YafQ is a bacterial toxin that cleaves messenger RNA. The site addressed here by a nanobody lay across its helices and an adjoining strand, where aromatic and aliphatic side chains were bordered by charged ones.

Target sequence: MLALVWSRRFKKDYARCLSQGKDMRTLDTLLSLLMNAKPLPPQYTDHPLKGEWAHYRDAHIEFDWILIYRIDRESKSLLLAALGSHSEIL

Starting nanobody: EVQLVESGGGLVQAGGSLRLSCVASGITFRFLFAAWYRQPPGNERDWVATILDDLLVYADSVKGRFTVSRDNAKNTLYLQMNSLEPEDTATYYCWDFVNNIWGQGTLVTVSS

Structure prediction before any mutation:
């Protein structure tokens, strides 16, 4: 199981998403899959990012609600970098 | 293997208070990213509060009435519930994101 790490931005994003009424159960499901290094089902449309987000991945929790994350294979860690809509993050 | 056990639930009159505990059993444990959820009778599980590092956030329906705290020396996460209302009636669960584990829940019933 991957060690969970999170950025200061993720903490702020998390609070915002909760205040917006997002269904945190769906985020919890995605985090569980990632922490257990399980393949993500296709509905998450998990894909790599480029540019300033190089080495990060985008997984869709719901329509226009995304998790930006990175897995560091050396440290066996899951870094949660950002959470929100595409316009809020990208 | 870590297990979470909630306690402190019970029957309380409207306006009363309860303090729920979530005790982690097993090896040394820290509540770094954890939450309280509740499931009202016949309804889905709803988010109540989260502790994320030093960030505490609450659902609007409980702000000012509920307080989350932790005691890492006792491997315990707390939910202090004040000014309870009948709408707070639910089974309360703690969840630890770091280990991805849920407790079994403790029932809170608030009578008018």
């Amino acid at each position: 199981m991957l060690a969970l790490v999170w950025s200061r931005r993720f903490k702020k994003d998390y609070a915002r998403c909760l205040s917006q009424g997002k269904d945190m159960r769906t985020l919890d499901t995605l985090l569980s899959l990632l922490m257990n290094a399980k393949p993500l089902p296709p509905q998450y449309t998990d894909h790599p990012l480029k540019g300033e987000w190089a080495h990060y991945r985008d997984a869709h929790i719901e329509f226009d609600w995304i998790l930006i994350y990175r897995i560091d294979r050396e440290s066996k860690s899951l870094l949660l970098a950002a959470l929100g809509s595409h316009s809020e993050i990208l | 293997e870590v297990q979470l056990v909630e306690s402190g639930g019970g029957l309380v009159q409207a306006g009363g208070s309860l303090r729920l505990s979530c005790v982690a059993s097993g090896i040394t444990f820290r509540f770094l990213f954890a939450a309280w959820y509740r499931q009202p009778p016949g309804n889905e599980r709803d988010w109540v509060a989260t502790i994320l590092d030093d960030l505490l956030v609450y659902a609007d329906s409980v702000k000012g009435r509920f307080t989350v705290s932790r005691d890492n020396a006792k491997n315990t996460l707390y939910l202090q519930m004040n000014s309870l209302e009948p709408e707070d009636t639910a089974t309360y669960y703690c969840w630890d994101f770091v280990n991805n584990i849920w407790g079994q829940g403790t029932l809170v019933t608030v009578s008018s």

At the start, the binder's CDR1 and CDR2 loops covered target W6, F10 and Y14, while CDR3 reached target D28, L31 and S32. Salt bridges engaged target K11 and R25. Residues are numbered sequentially, without an antibody scheme.

All structures and binding outcomes here were predicted, not measured. Each round made substitutions in the incumbent, the best binder so far.

## Round 1: L32→S

After L32→S in CDR1, the modelled interface was plausibly far more stable. Serine kept the leucine's contact with target W6, and binder V57 gained one with target Y14. The smaller side chain may have let the loops settle more comfortably. This variant became the incumbent.

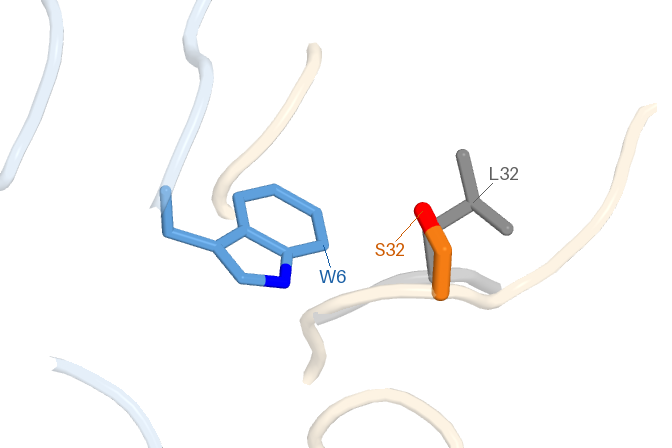
L32→S beside target W6, with the old side chain gray, the new one orange and the target blue. Here and below, any dashes link polar atoms that lie close in one sampled model; a bond that most other predictions lack is treated as absent in the text.

## Round 2: L52→F and N99→R

As a result of L52→F in CDR2 and N99→R in CDR3, predicted affinity fell sharply. L52 had nestled among target W6, F10, K11 and Y14, whereas N99 only grazed target M1. The variant could not be placed reliably and was dropped. Crowding by the larger ring was one possible cause.

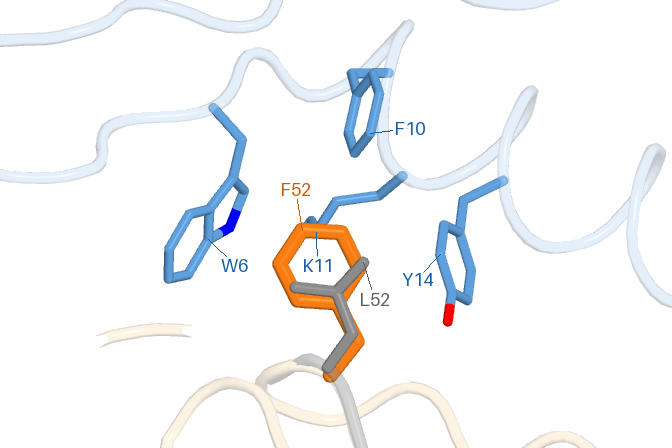
L52→F among target W6, F10, K11 and Y14.

## Round 3: L52→F and V98→T

Computationally, the binder carrying L52→F and the CDR3 substitution V98→T bound far less favorably than the incumbent. Both original residues had touched target W6, so the pair may have disturbed the packing around its indole. No dependable complex emerged to show this, and neither was kept.

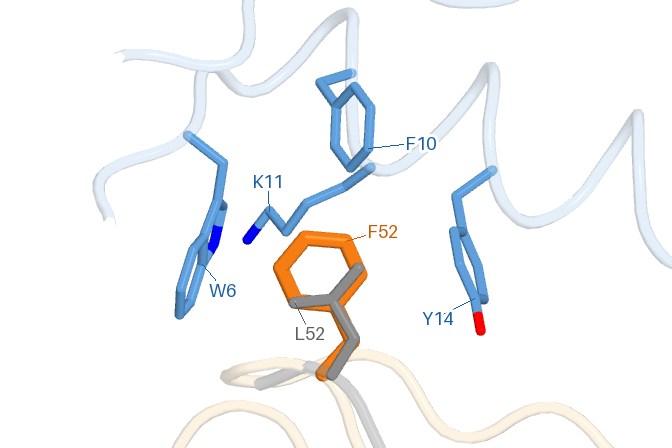
L52→F with target W6, F10, K11 and Y14.

## Round 4: L52→F and F97→Y

With L52→F and the CDR3 substitution F97→Y, the predicted interface was plausibly less stable. F52 retained the leucine's partners, and Y97 added hydrogen bonds to target Y14 and D28. However, binder F33 left target L4, binder W47 left target M24, and binder D53 lost its hydrogen bond to target W6. The incumbent stood, and L52→F, common to every setback so far, was the likelier culprit.

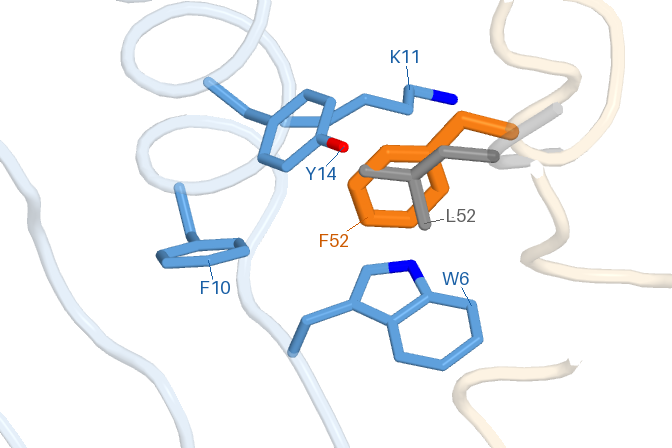
L52→F facing target W6, F10, K11 and Y14.

## Round 5: D54→W and V98→A

Following D54→W in CDR2 and V98→A in CDR3, computed affinity decreased greatly. The first removed a carboxylate paired with target K11, and the second shortened a side chain resting on target W6. Either loss could have mattered, but the complex was too uncertain to interpret. Both were discarded.

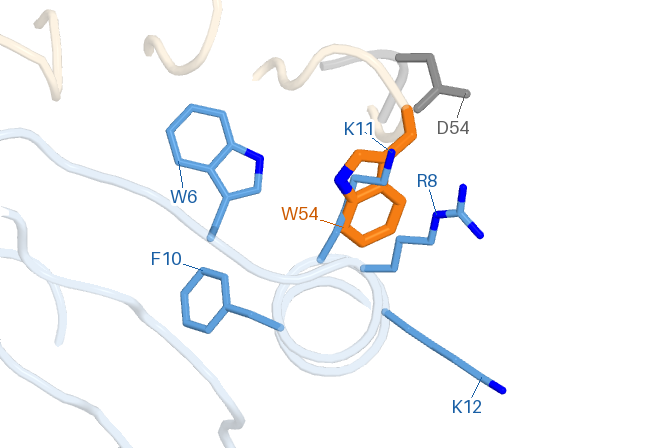
D54→W, overlaid on the earlier design's pose, near target W6, R8, K11 and K12.

## Round 6: L52→E

In the computation, the binder with L52→E alone compared very unfavorably with the incumbent. It found no convincing binding mode and was set aside. Burying a carboxylate against target W6, F10 and Y14 probably cost more in lost hydration than nearby K11 could repay.

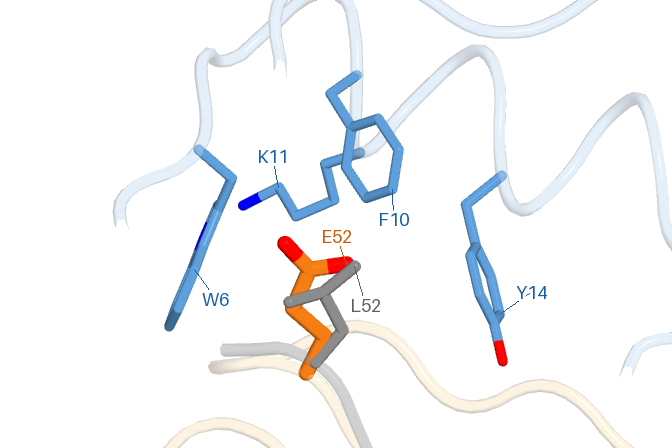
L52→E, overlaid on the earlier design's pose, among target W6, F10, K11 and Y14.

## Round 7: F97→Y and N100→A

The modelled interface after F97→Y and N100→A, both in CDR3, was plausibly more stable. Tyrosine preserved the ring's packing against target D28 and L31 while adding hydrogen bonds to Y14 and D28. Binder N100 had by then been lying against target M1 and M35, and alanine met S32 instead. The new hydrogen bonds offered an attractive explanation, though neither substitution was tested alone. Both were carried forward.

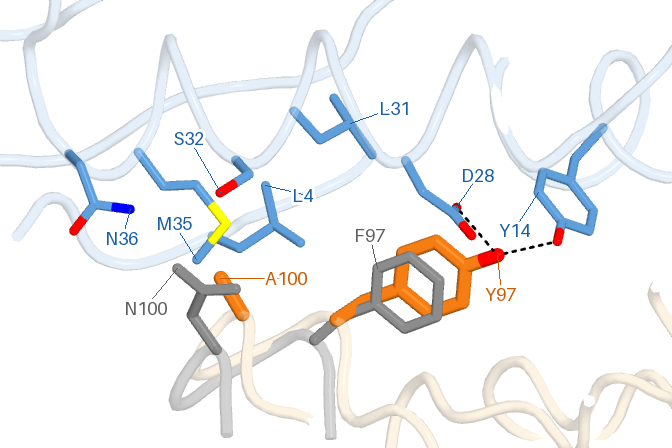
F97→Y and N100→A near target Y14, D28, L31, S32 and M35.

## Round 8: L52→D

As a result of L52→D, predicted affinity dropped steeply. Aspartate formed a salt bridge with target K11 and still touched W6, but gave up F10 and Y14. Binder S32 and D53 also lost their hold on target W6, although binder L55 reached target Y14. Charge again seemed a poor exchange for nonpolar packing, and leucine stayed.

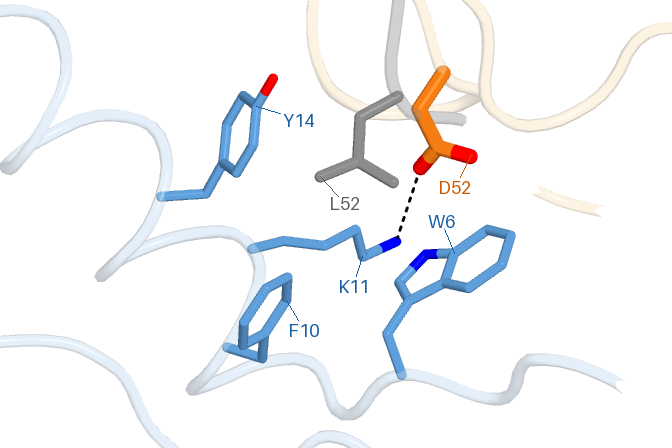
L52→D among target W6, F10, K11 and Y14.

## Round 9: Y97→S

Computationally, the binder carrying Y97→S bound less favorably than the incumbent. Serine merely brushed target L4, D28 and M35, losing the ring's packing and the hydrogen bonds to Y14 and D28. A new hydrogen bond from binder W95 to target D28 apparently did not compensate. Tyrosine remained, its hydroxyl seemingly useful because the ring held it within reach.

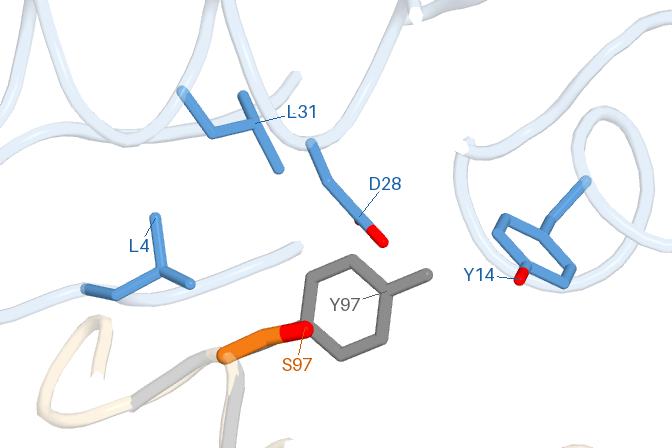
Y97→S near target L4, Y14, D28 and L31.

## Round 10: A100→I

After A100→I, the predicted interface was plausibly much less stable. Isoleucine kept the contact with target S32 and added M35, so the contacts did not explain the decline. A bulky, β-branched residue may have strained CDR3. Alanine was retained.

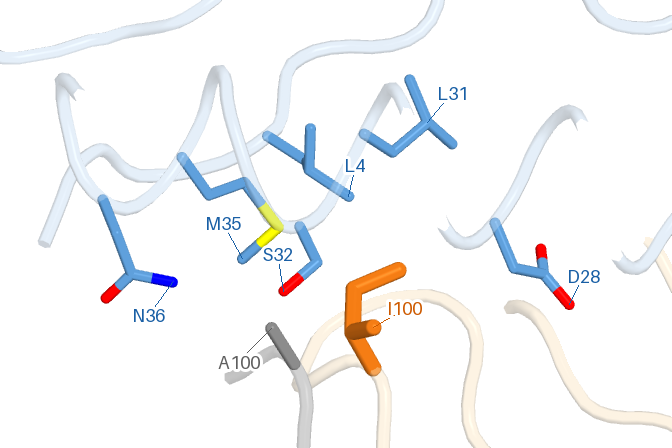
A100→I near target L31, S32, M35 and N36.

## Round 11: F33→Y and T50→S

With F33→Y in CDR1 and T50→S in CDR2, expected affinity decreased severely. F33 had sat against target L4, W6, F10 and Y14, and T50 had both touched and hydrogen-bonded to target Y14. Burying a new hydroxyl or losing threonine's methyl could have spoiled that fit, but no trustworthy structure resulted. The incumbent was unchanged.

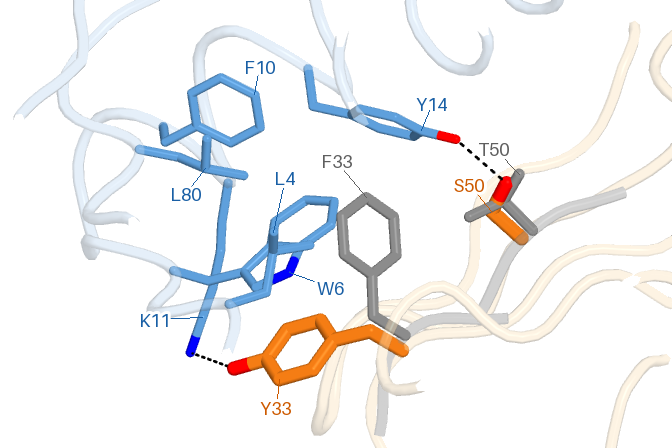
F33→Y and T50→S beside target L4, W6, F10 and Y14.

## Round 12: F33→R and L55→Q

The binder carrying F33→R and the CDR2 substitution L55→Q was computed to bind far less favorably than the incumbent. Its placement was uncertain, and it was rejected. L55 had touched only target A15, so a charge introduced into the hydrophobic surroundings of binder F33 seemed the more probable cause.

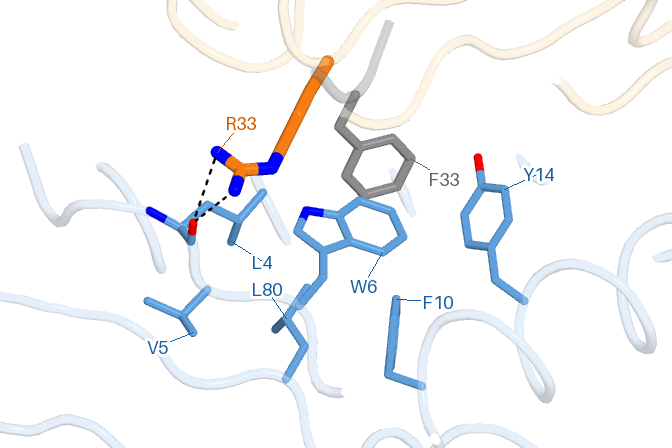
F33→R beside target L4, W6, F10 and Y14.

## Round 13: D53→F and N99→F

After D53→F in CDR2 and N99→F in CDR3, the modelled interface was plausibly far less stable. D53 had supplied a hydrogen bond to target W6 and a salt bridge to K11, neither available to a phenyl ring. Binder N99 had only skimmed target M1 and M35. Suspicion thus fell on position 53, though no reliable complex supported it, and both substitutions were dropped.

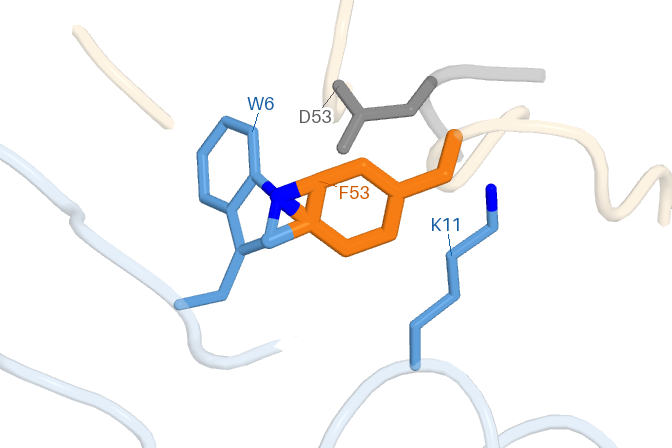
D53→F beside target W6 and K11.

## Round 14: V57→Y and V98→T

As a result of V57→Y in CDR2 and V98→T in CDR3, predicted affinity increased. Where V57 had reached only target L18, tyrosine spread along the helix over Y14, A15 and L18. Binder T98, similar in shape to valine, maintained the contact with target W6. The broader packing was the likelier source of the gain, although it was not isolated. Both entered the incumbent, which also suggested that L52→F had been the main liability in round 3.

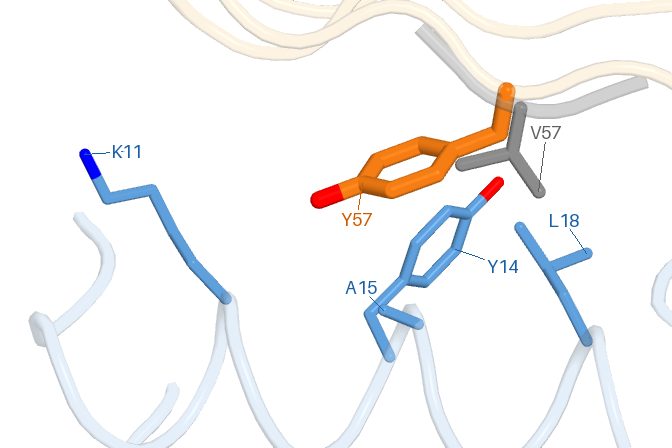
V57→Y along target K11, Y14, A15 and L18.

## Round 15: F29→S and L55→D

Computationally, the binder with F29→S in CDR1 and L55→D in CDR2 compared unfavorably with the incumbent. Neither position touched the target consistently before or after. Yet binder S32 lost target W6 and binder F33 lost target L4 and F10, while framework Y37 and W47 gained contacts around target M24 and R25. This suggested an indirect shift in loop shape or binding angle. The variant was not adopted.

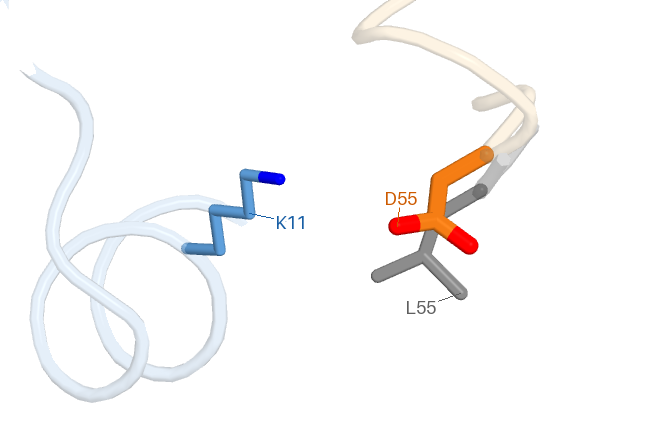
L55→D with target K11.

## Round 16: T50→R and Y97→E

The predicted interface after T50→R and Y97→E was plausibly much less stable. Both original residues had hydrogen-bonded to target Y14. Arginine may have been too long for threonine's place, and glutamate may have been repelled by target D28. No credible complex was obtained, and the incumbent stood.

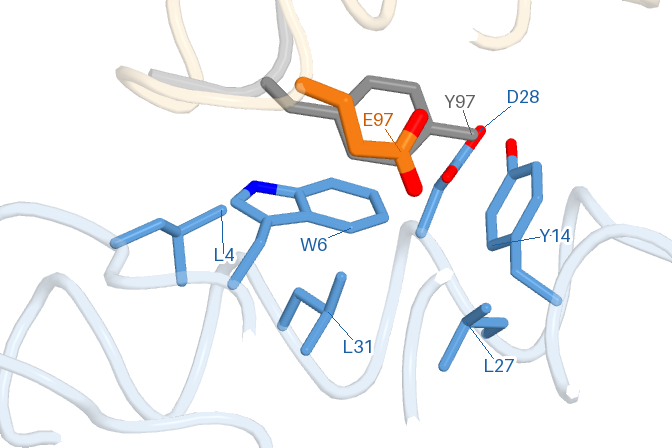
Y97→E near target Y14, D28 and L31.

## The resulting design

The best design came from round 14. It carried L32→S, V57→Y, F97→Y, V98→T and N100→A, and was predicted to bind far better than the starting nanobody, through a confidently modelled interface.

Final sequence: EVQLVESGGGLVQAGGSLRLSCVASGITFRFSFAAWYRQPPGNERDWVATILDDLLYYADSVKGRFTVSRDNAKNTLYLQMNSLEPEDTATYYCWDYTNAIWGQGTLVTVSS

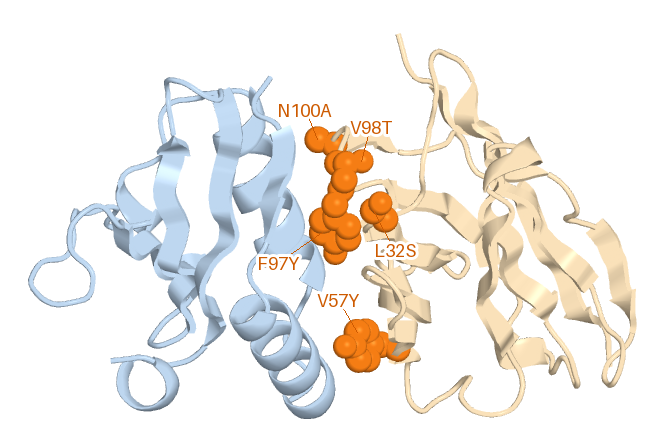
The final complex, with the target pale blue, the binder pale orange and side chains that differ from the start as orange spheres.

The predictions favored nonpolar cover for the target's aromatic patch of W6, F10 and Y14, supplied by binder F33 and L52, with compact S32 and T98 alongside. Polar groups suited places with a partner in reach: binder T50 at target Y14, binder D53 at target W6 and K11, and binder Y97 bridging target Y14 and D28. The favored design also laid a broad ring at position 57 along the helix and kept position 100 small. Binder Y37, E44, R45, W47 and W95, never varied, completed the interface around target L18, R25 and D28.

The clearest things to avoid, each tested alone, were an acid at binder position 52, leucine at 32, serine at 97 and isoleucine at 100. Paired substitutions argued less directly against phenylalanine at 52, replacing F33 or T50, and removing the acids near target K11. Overall, the predictions favored a closely fitted hydrophobic center, with hydrogen bonds that preserved its packing and charges kept to the rim.